Side-chain swaps in a minibinder for a RiboL-PSP-HEPN domain-containing protein

The target, a RiboL-PSP-HEPN domain-containing protein from Gammaproteobacteria, or possibly one domain of it: MIEEPDWKKGSIHSAVPVEVRALIGSIVIFQGSIEFELRGCISDLLKIDKDTVLILTSEQSYKQLMSLLSSLMIKELGTQNQLYKEFAFAAGKLDEFEAFRNKVAHSHWSHSLEDMSLQERAARHKSTSKRKQGLKVSVEEIGADQLTLEWRKAFFYLGELFSRVRKVAAGHSS

The starting binder, 68 residues long: MLTDEEQKEIFQAAFKKANRLLKKRGYSAEDRAEILEEAFGPLFNSKNKPLRDAAKELKEELKEEVKS

Modelled complex:
């Protein structure tokens, strides 16, 4: 029989510095905000209420949501339109952020291997099977500055993308 | 907790509302079918049977609307 402790007592310790953990968490959370805003963009372009769009897209991934939104922008503007090209550039930057978020979320993390006393850096460990019987472990040192930069870039390009979608949506009479 | 029938009804109501609004906005039957099928396409392989069934039924309804 497993005897459980009092879950309200004690503490949890981590080898990953608190600043790095907070930024990783913020990046993971922000991807959810991106997806929420993509559904808002689809709602705006189609003039369909957000709740209906949420139901219709309930099982779509980020990639599928962005694909749908891009298709709608192409239908409105065509691929040679400058507003579409600006939208597509921003969408590409958000695709890069999703790839970064995915990397960050699916890794083992530790304190920095270069200097374990550093509170603004950590090591990302990725294990891959490159041969029949072996594992390859790669290690990447990542700092709070790099994580903050990725998060700021995503925030900026989400705003740029939203701005272009809003210009197209404003061209539709209600 | 929603029953299978309730889940199907909710999805089909949302679909019908979306199709009506797109029609009011002047989208052709072909364009509405393309948009809506892209939106619910992942549901054709969903492990949630009532949503999978709803998507299949609505796809057939769209085909008939495009042909008319």

The target's site is largely helical. It combines nonpolar side chains (Leu46, Ile48, Ile55, Leu56, Leu68, Leu72) with polar and charged ones, including Asp49, Glu59 and Gln60 in loops and Lys75 in a helix. All structures and binding effects described here come from computational prediction, and none from laboratory measurement.

Trial 1. Problem: Ala14, in the binder's first helix, rests against target Ile55. What is the predicted net effect of Ala14→Gly on binding? Solution: A net loss, so the starting design remains the running best. The variant cannot be placed reliably on the target. Glycine removes the contacting methyl group and tends to loosen helices, and either could account for the loss.

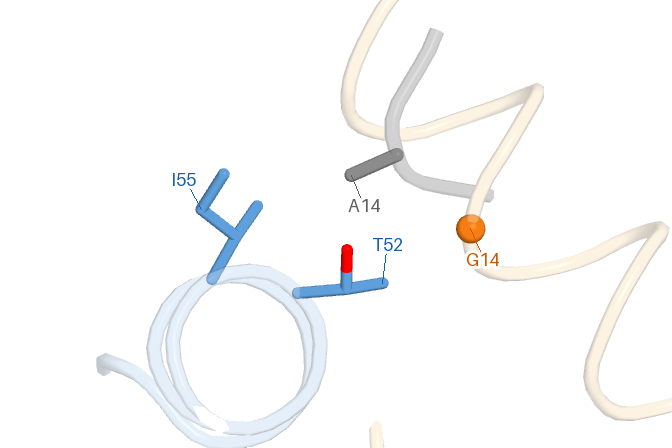
Ala14→Gly beside target Thr52 and Ile55, with the old side chain in gray, the new residue in orange and target residues in blue. Here and below, any dashes link polar atoms that lie close in one sampled model; the text goes by what most predictions agree on, which may be fewer bonds.

Trial 2. Problem: Binder Phe11, in the first helix, lies against target Ile55 and Leu56, while Ala54, in the binder's third helix, has no consistent contact. True or false: Phe11→Tyr with Ala54→Asn weakens predicted binding. Solution: False; it barely shifts, and neither swap is kept. The new contacts are uncertain. Tyrosine may preserve what the aromatic ring provides, although the two swaps could also offset each other.

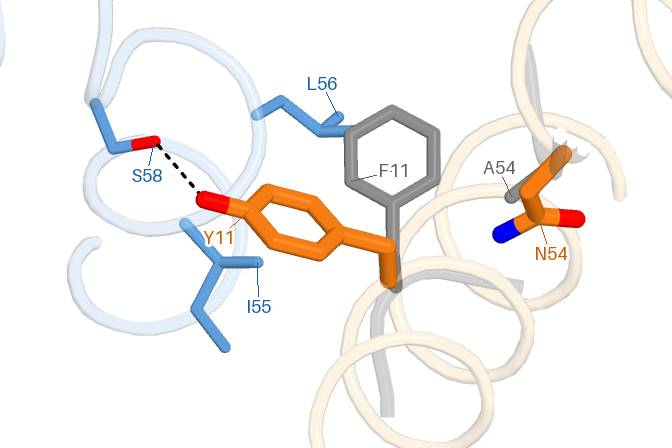
Phe11→Tyr and Ala54→Asn, with target Ile55, Leu56 and Ser58.

Trial 3. Problem: Phe40, in the binder's second helix, only grazes target Leu56. Is Phe40→Tyr expected to strengthen the binder's hold? Solution: No, predicted binding stays roughly where it was, and the running best stands. No dependable bound structure emerges, but a ring so marginal to the interface plausibly has room for an added hydroxyl and little to gain from it.

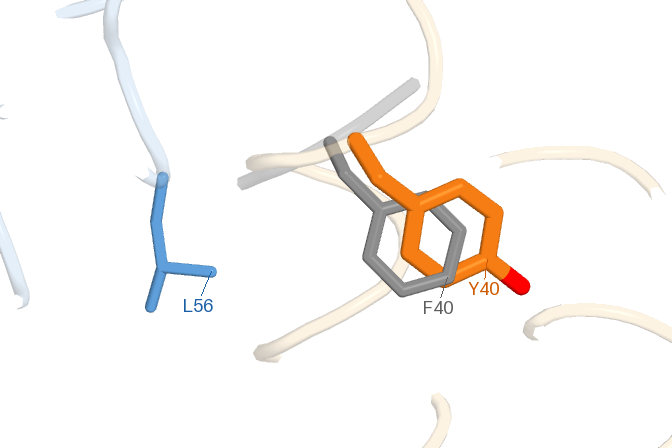
Phe40→Tyr, with target Leu56.

Trial 4. Problem: Binder Ile35, in the second helix, nestles against target Leu46 and Leu72. Before Ile35→Lys goes on an order sheet, is it predicted to hurt binding? Solution: Yes, modelled binding suffers, and isoleucine stays. Where the lysine would settle is unclear. The likely cost is putting a charge between two leucines, which cannot compensate it for lost water.

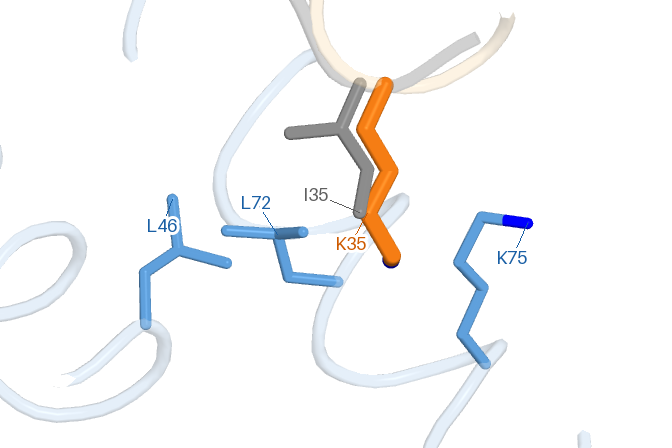
Ile35→Lys overlaid on the earlier design's pose, with target Leu46, Leu72 and Lys75.

Trial 5. Problem: Asp31, in the binder's second helix, forms a salt bridge with target Lys75. Would Asp31→Ile hurt the modelled grip? Solution: No, binding is predicted to hold steady, and the swap is not adopted. Isoleucine finds no lasting partner on the target. The bridge may be dispensable because exposed charge pairs often contribute little, and because binder Glu34 also pairs with that lysine in the running best.

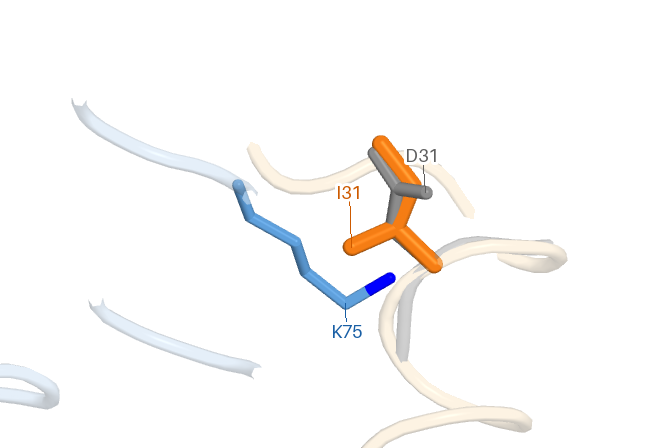
Asp31→Ile, with target Lys75.

Trial 6. Problem: In the binder's first helix, Phe15 contacts target Leu56, and Leu22 contacts target Leu46 and Ile48. What is the computed net effect of Phe15→Ile together with Leu22→Ile? Solution: A net loss in predicted binding, so both are dropped. The variant's placement is unresolved. Isoleucine is still nonpolar but branches next to the backbone, which may suit the packing or the helix less well. Neither swap can be blamed alone.

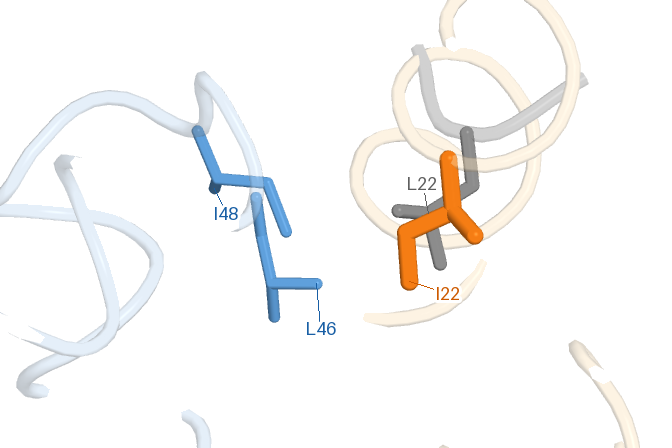
Leu22→Ile, with target Leu46 and Ile48.

Trial 7. Problem: Gly41, in the binder's second helix, makes no persistent contact with the target. True or false: Gly41→Ser makes a weaker binder in the prediction. Solution: False, it is predicted to be stronger, and this variant becomes the running best. Serine makes no persistent contact either, so contacts do not explain the gain. Replacing a flexible glycine may steady the helix.

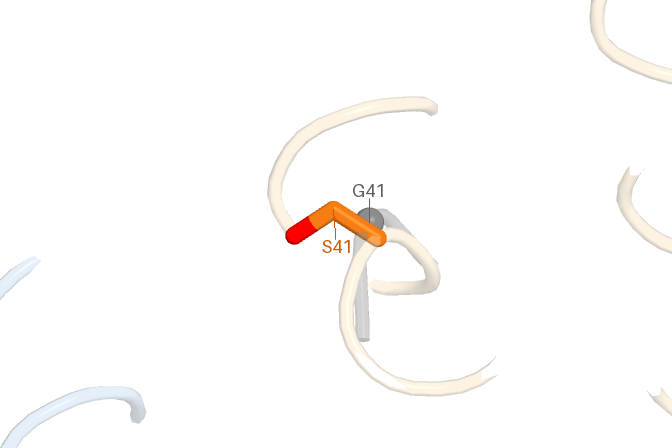
Gly41→Ser, with no target residue near enough to be drawn.

Trial 8. Problem: Binder Ala14 sits against target Ile55, and Asn48, in a binder loop, brushes target Glu59. Does Ala14→Gly with Asn48→Asp strengthen the computed hold? Solution: No, predicted binding gets far weaker, and both swaps are discarded. The new contacts cannot be read with confidence. Gly14 was already unfavorable alone, and aspartate may add repulsion from target Glu59. The binder now also carries Ser41, however, so the steeper loss cannot be assigned cleanly to the aspartate.

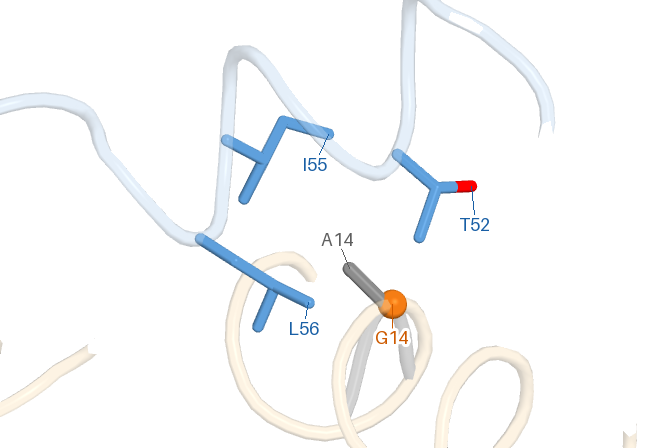
Ala14→Gly overlaid on the earlier design's pose, with target Thr52, Ile55 and Leu56.

Trial 9. Problem: Binder Leu22 fits against target Leu46 and Ile48. Should someone about to order Leu22→Phe expect it to hurt binding? Solution: Yes, predicted binding suffers badly, and leucine is retained. There is no trustworthy pose, but the larger, rigid ring may not fit. Together with the loss in trial 6, which includes isoleucine here, this suggests that shape matters as well as nonpolar character.

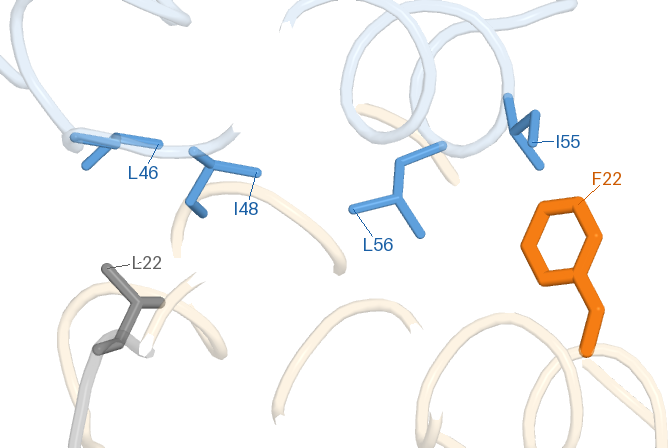
Leu22→Phe overlaid on the earlier design's pose, with target Leu46, Ile48, Ile55 and Leu56.

Trial 10. Problem: Ala18, in the binder's first helix, touches target Ile48, while the binder's own Asn48 lightly meets target Glu59. Would Ala18→Glu with Asn48→Gly hurt the predicted grip? Solution: Yes, the computed grip weakens greatly, and neither is kept. The bound arrangement is uncertain. Glutamate may force bulk and charge against target Ile48, close to the acidic Asp49. Yet both trials that replace binder Asn48 fare very badly, so a disturbed loop is also possible.

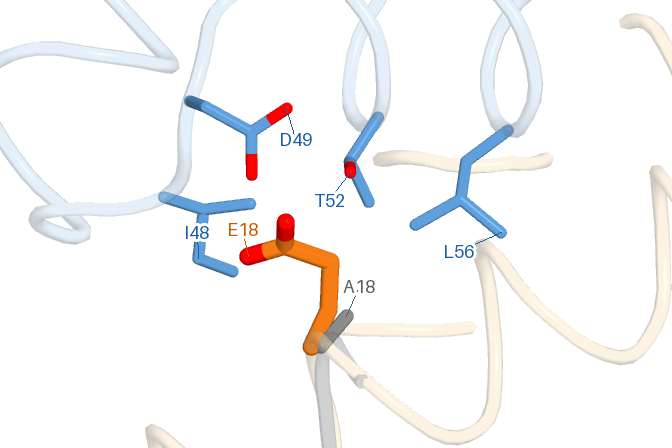
Ala18→Glu overlaid on the earlier design's pose, with target Ile48, Asp49, Thr52 and Leu56.

Trial 11. Problem: The ring of binder Phe11 covers target Ile55 and Leu56. What net effect is expected when the running best takes Phe11→Gly? Solution: A large net loss in predicted binding, so phenylalanine stays. The variant has no reliable placement. Glycine probably leaves the nonpolar patch uncovered and slackens the helix, whereas the tyrosine tolerated in trial 2 retains a ring.

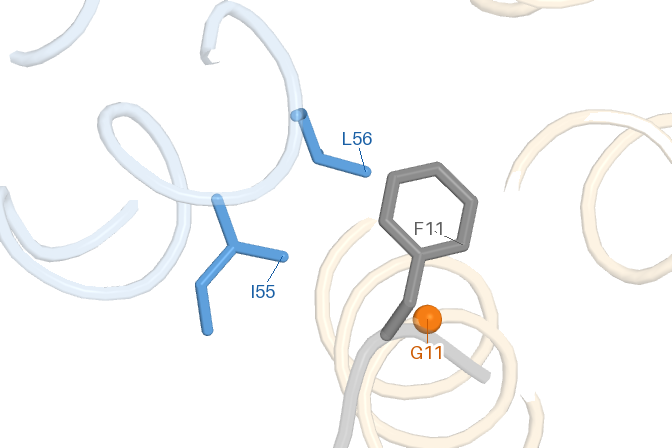
Phe11→Gly, with target Ile55 and Leu56.

Trial 12. Problem: Pro42, in the binder's second helix, presses against target Glu59, Gln60 and Gln64. True or false: Pro42→Ala weakens modelled binding. Solution: False, predicted binding becomes far stronger, giving a new running best. Alanine loses target Gln64, keeps Glu59 and Gln60, and adds a backbone hydrogen bond to Gln60. Binder Ser41 now also hydrogen-bonds to target Gln60, and binder Ile10 takes over from Phe11 against target Ile55. Unlike proline, alanine has a backbone NH and favors helices, which probably lets this segment settle more closely onto the target's loop.

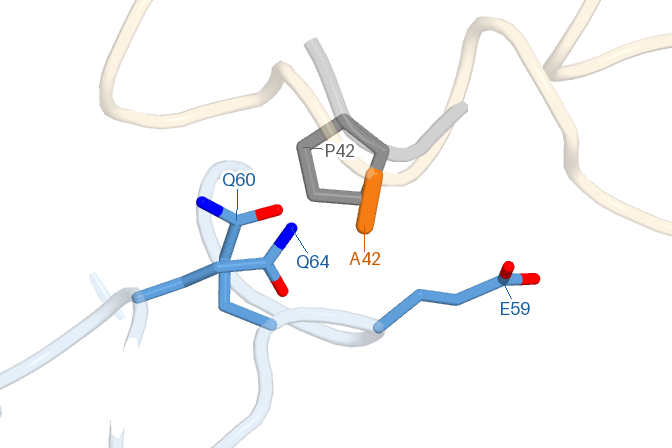
Pro42→Ala, with target Glu59, Gln60 and Gln64.

Trial 13. Problem: In the binder's first helix, Ile10 leans on target Ile55, while Arg25 lies along target Lys47 and hydrogen-bonds to target His172. Does Ile10→Leu with Arg25→Gln strengthen the predicted hold? Solution: Yes, computed binding strengthens, and both swaps enter the running best. Leucine only skims target Ile55. Glutamine stays against target Lys47 and trades the His172 bond for one to the backbone of target Leu46. That bond, or the removal of a positive charge beside a lysine, may help, but neither swap is tested alone.

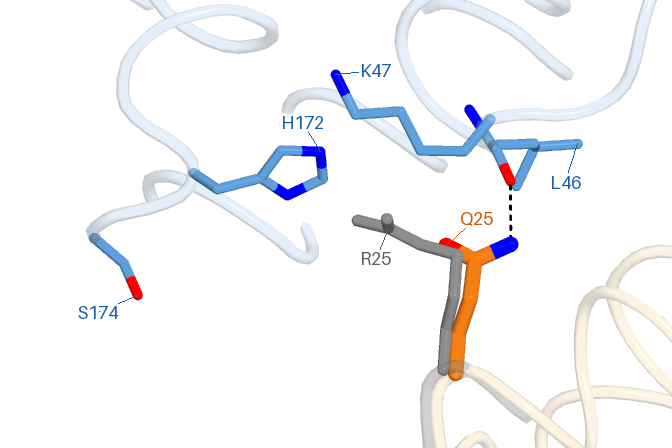
Arg25→Gln, with target Leu46, Lys47, His172 and Ser174.

Trial 14. Problem: Leu43, in the binder's second helix, rests on target Glu59. Before Leu43→Asp is ordered, does the prediction say it hurts binding? Solution: Yes, modelled binding suffers severely, and the running best is unchanged. No convincing pose is found. Aspartate likely gives up leucine's packing while bringing a negative charge up to the target's glutamate.

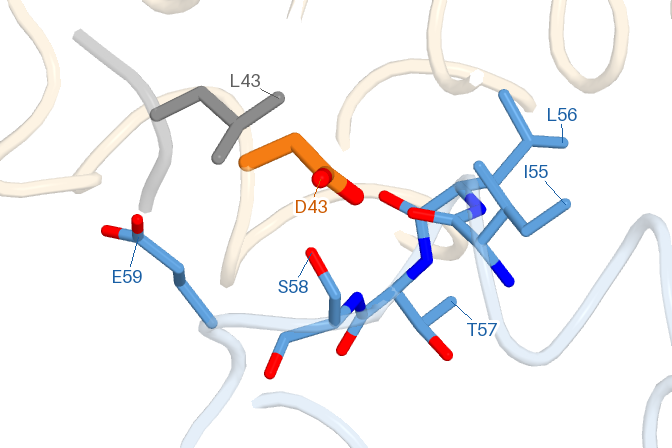
Leu43→Asp overlaid on the earlier design's pose, with target Ile55, Leu56, Thr57, Ser58 and Glu59.

Trial 15. Problem: Binder Leu10, in the first helix, makes only glancing contact with target Ile55. Would Leu10→Pro hurt the computed grip? Solution: No, binding is expected to hold steady, and leucine remains in the running best. Proline makes a similarly faint contact, so there may be little packing to lose. Contacts do not explain why a residue that usually disrupts helices is tolerated here.

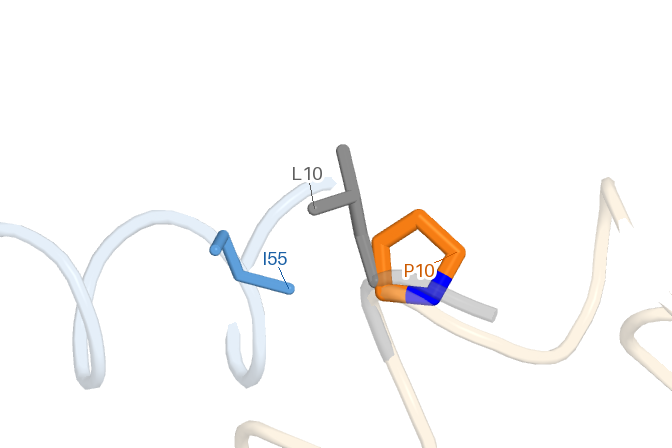
Leu10→Pro, with target Ile55.

The best design overall comes from trial 13 and carries Ile10→Leu, Arg25→Gln, Gly41→Ser and Pro42→Ala. It is predicted to bind far better than the starting design, and its interface is modelled with confidence.

Its sequence: MLTDEEQKELFQAAFKKANRLLKKQGYSAEDRAEILEEAFSALFNSKNKPLRDAAKELKEELKEEVKS

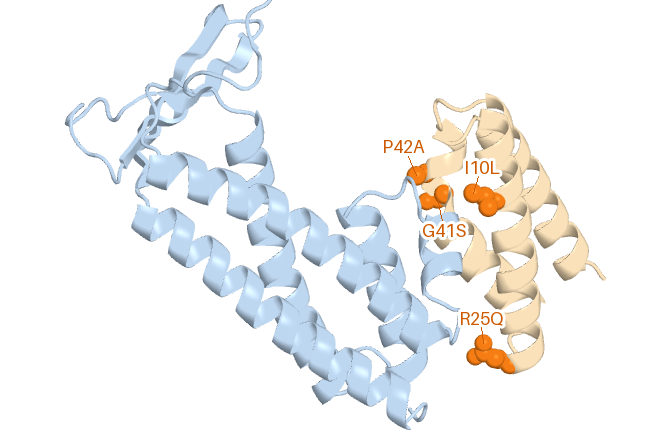
The whole final complex, with the target in pale blue, the binder in pale orange and the side chains that differ from the start as orange spheres.

Against this target, the predictions favor well-fitted nonpolar side chains over the nonpolar patch. On the binder, that means an aromatic ring at position 11 for target Leu56, alanine at 14 for target Ile55, leucine at 22 for target Leu46 and Ile48, and isoleucine at 35 for target Leu46 and Leu72.

Along target Glu59 and Gln60, they favor binder Ser41 and Ala42, which hydrogen-bond to Gln60, and an uncharged Leu43 for packing. Binder Gln25 and Leu10 are supported as a pair. Binder Lys17, Glu34, Glu38 and Ser46 supply polar contacts whose importance is untested, while the salt bridge from binder Asp31 appears expendable.

The predictions disfavor glycine at binder positions 11, 14 and 41, proline at 42, phenylalanine at 22, lysine at 35 and aspartate at 43. Isoleucine at 15 or 22, glutamate at 18, and aspartate or glycine at 48 also warrant caution, though each is seen only alongside another swap.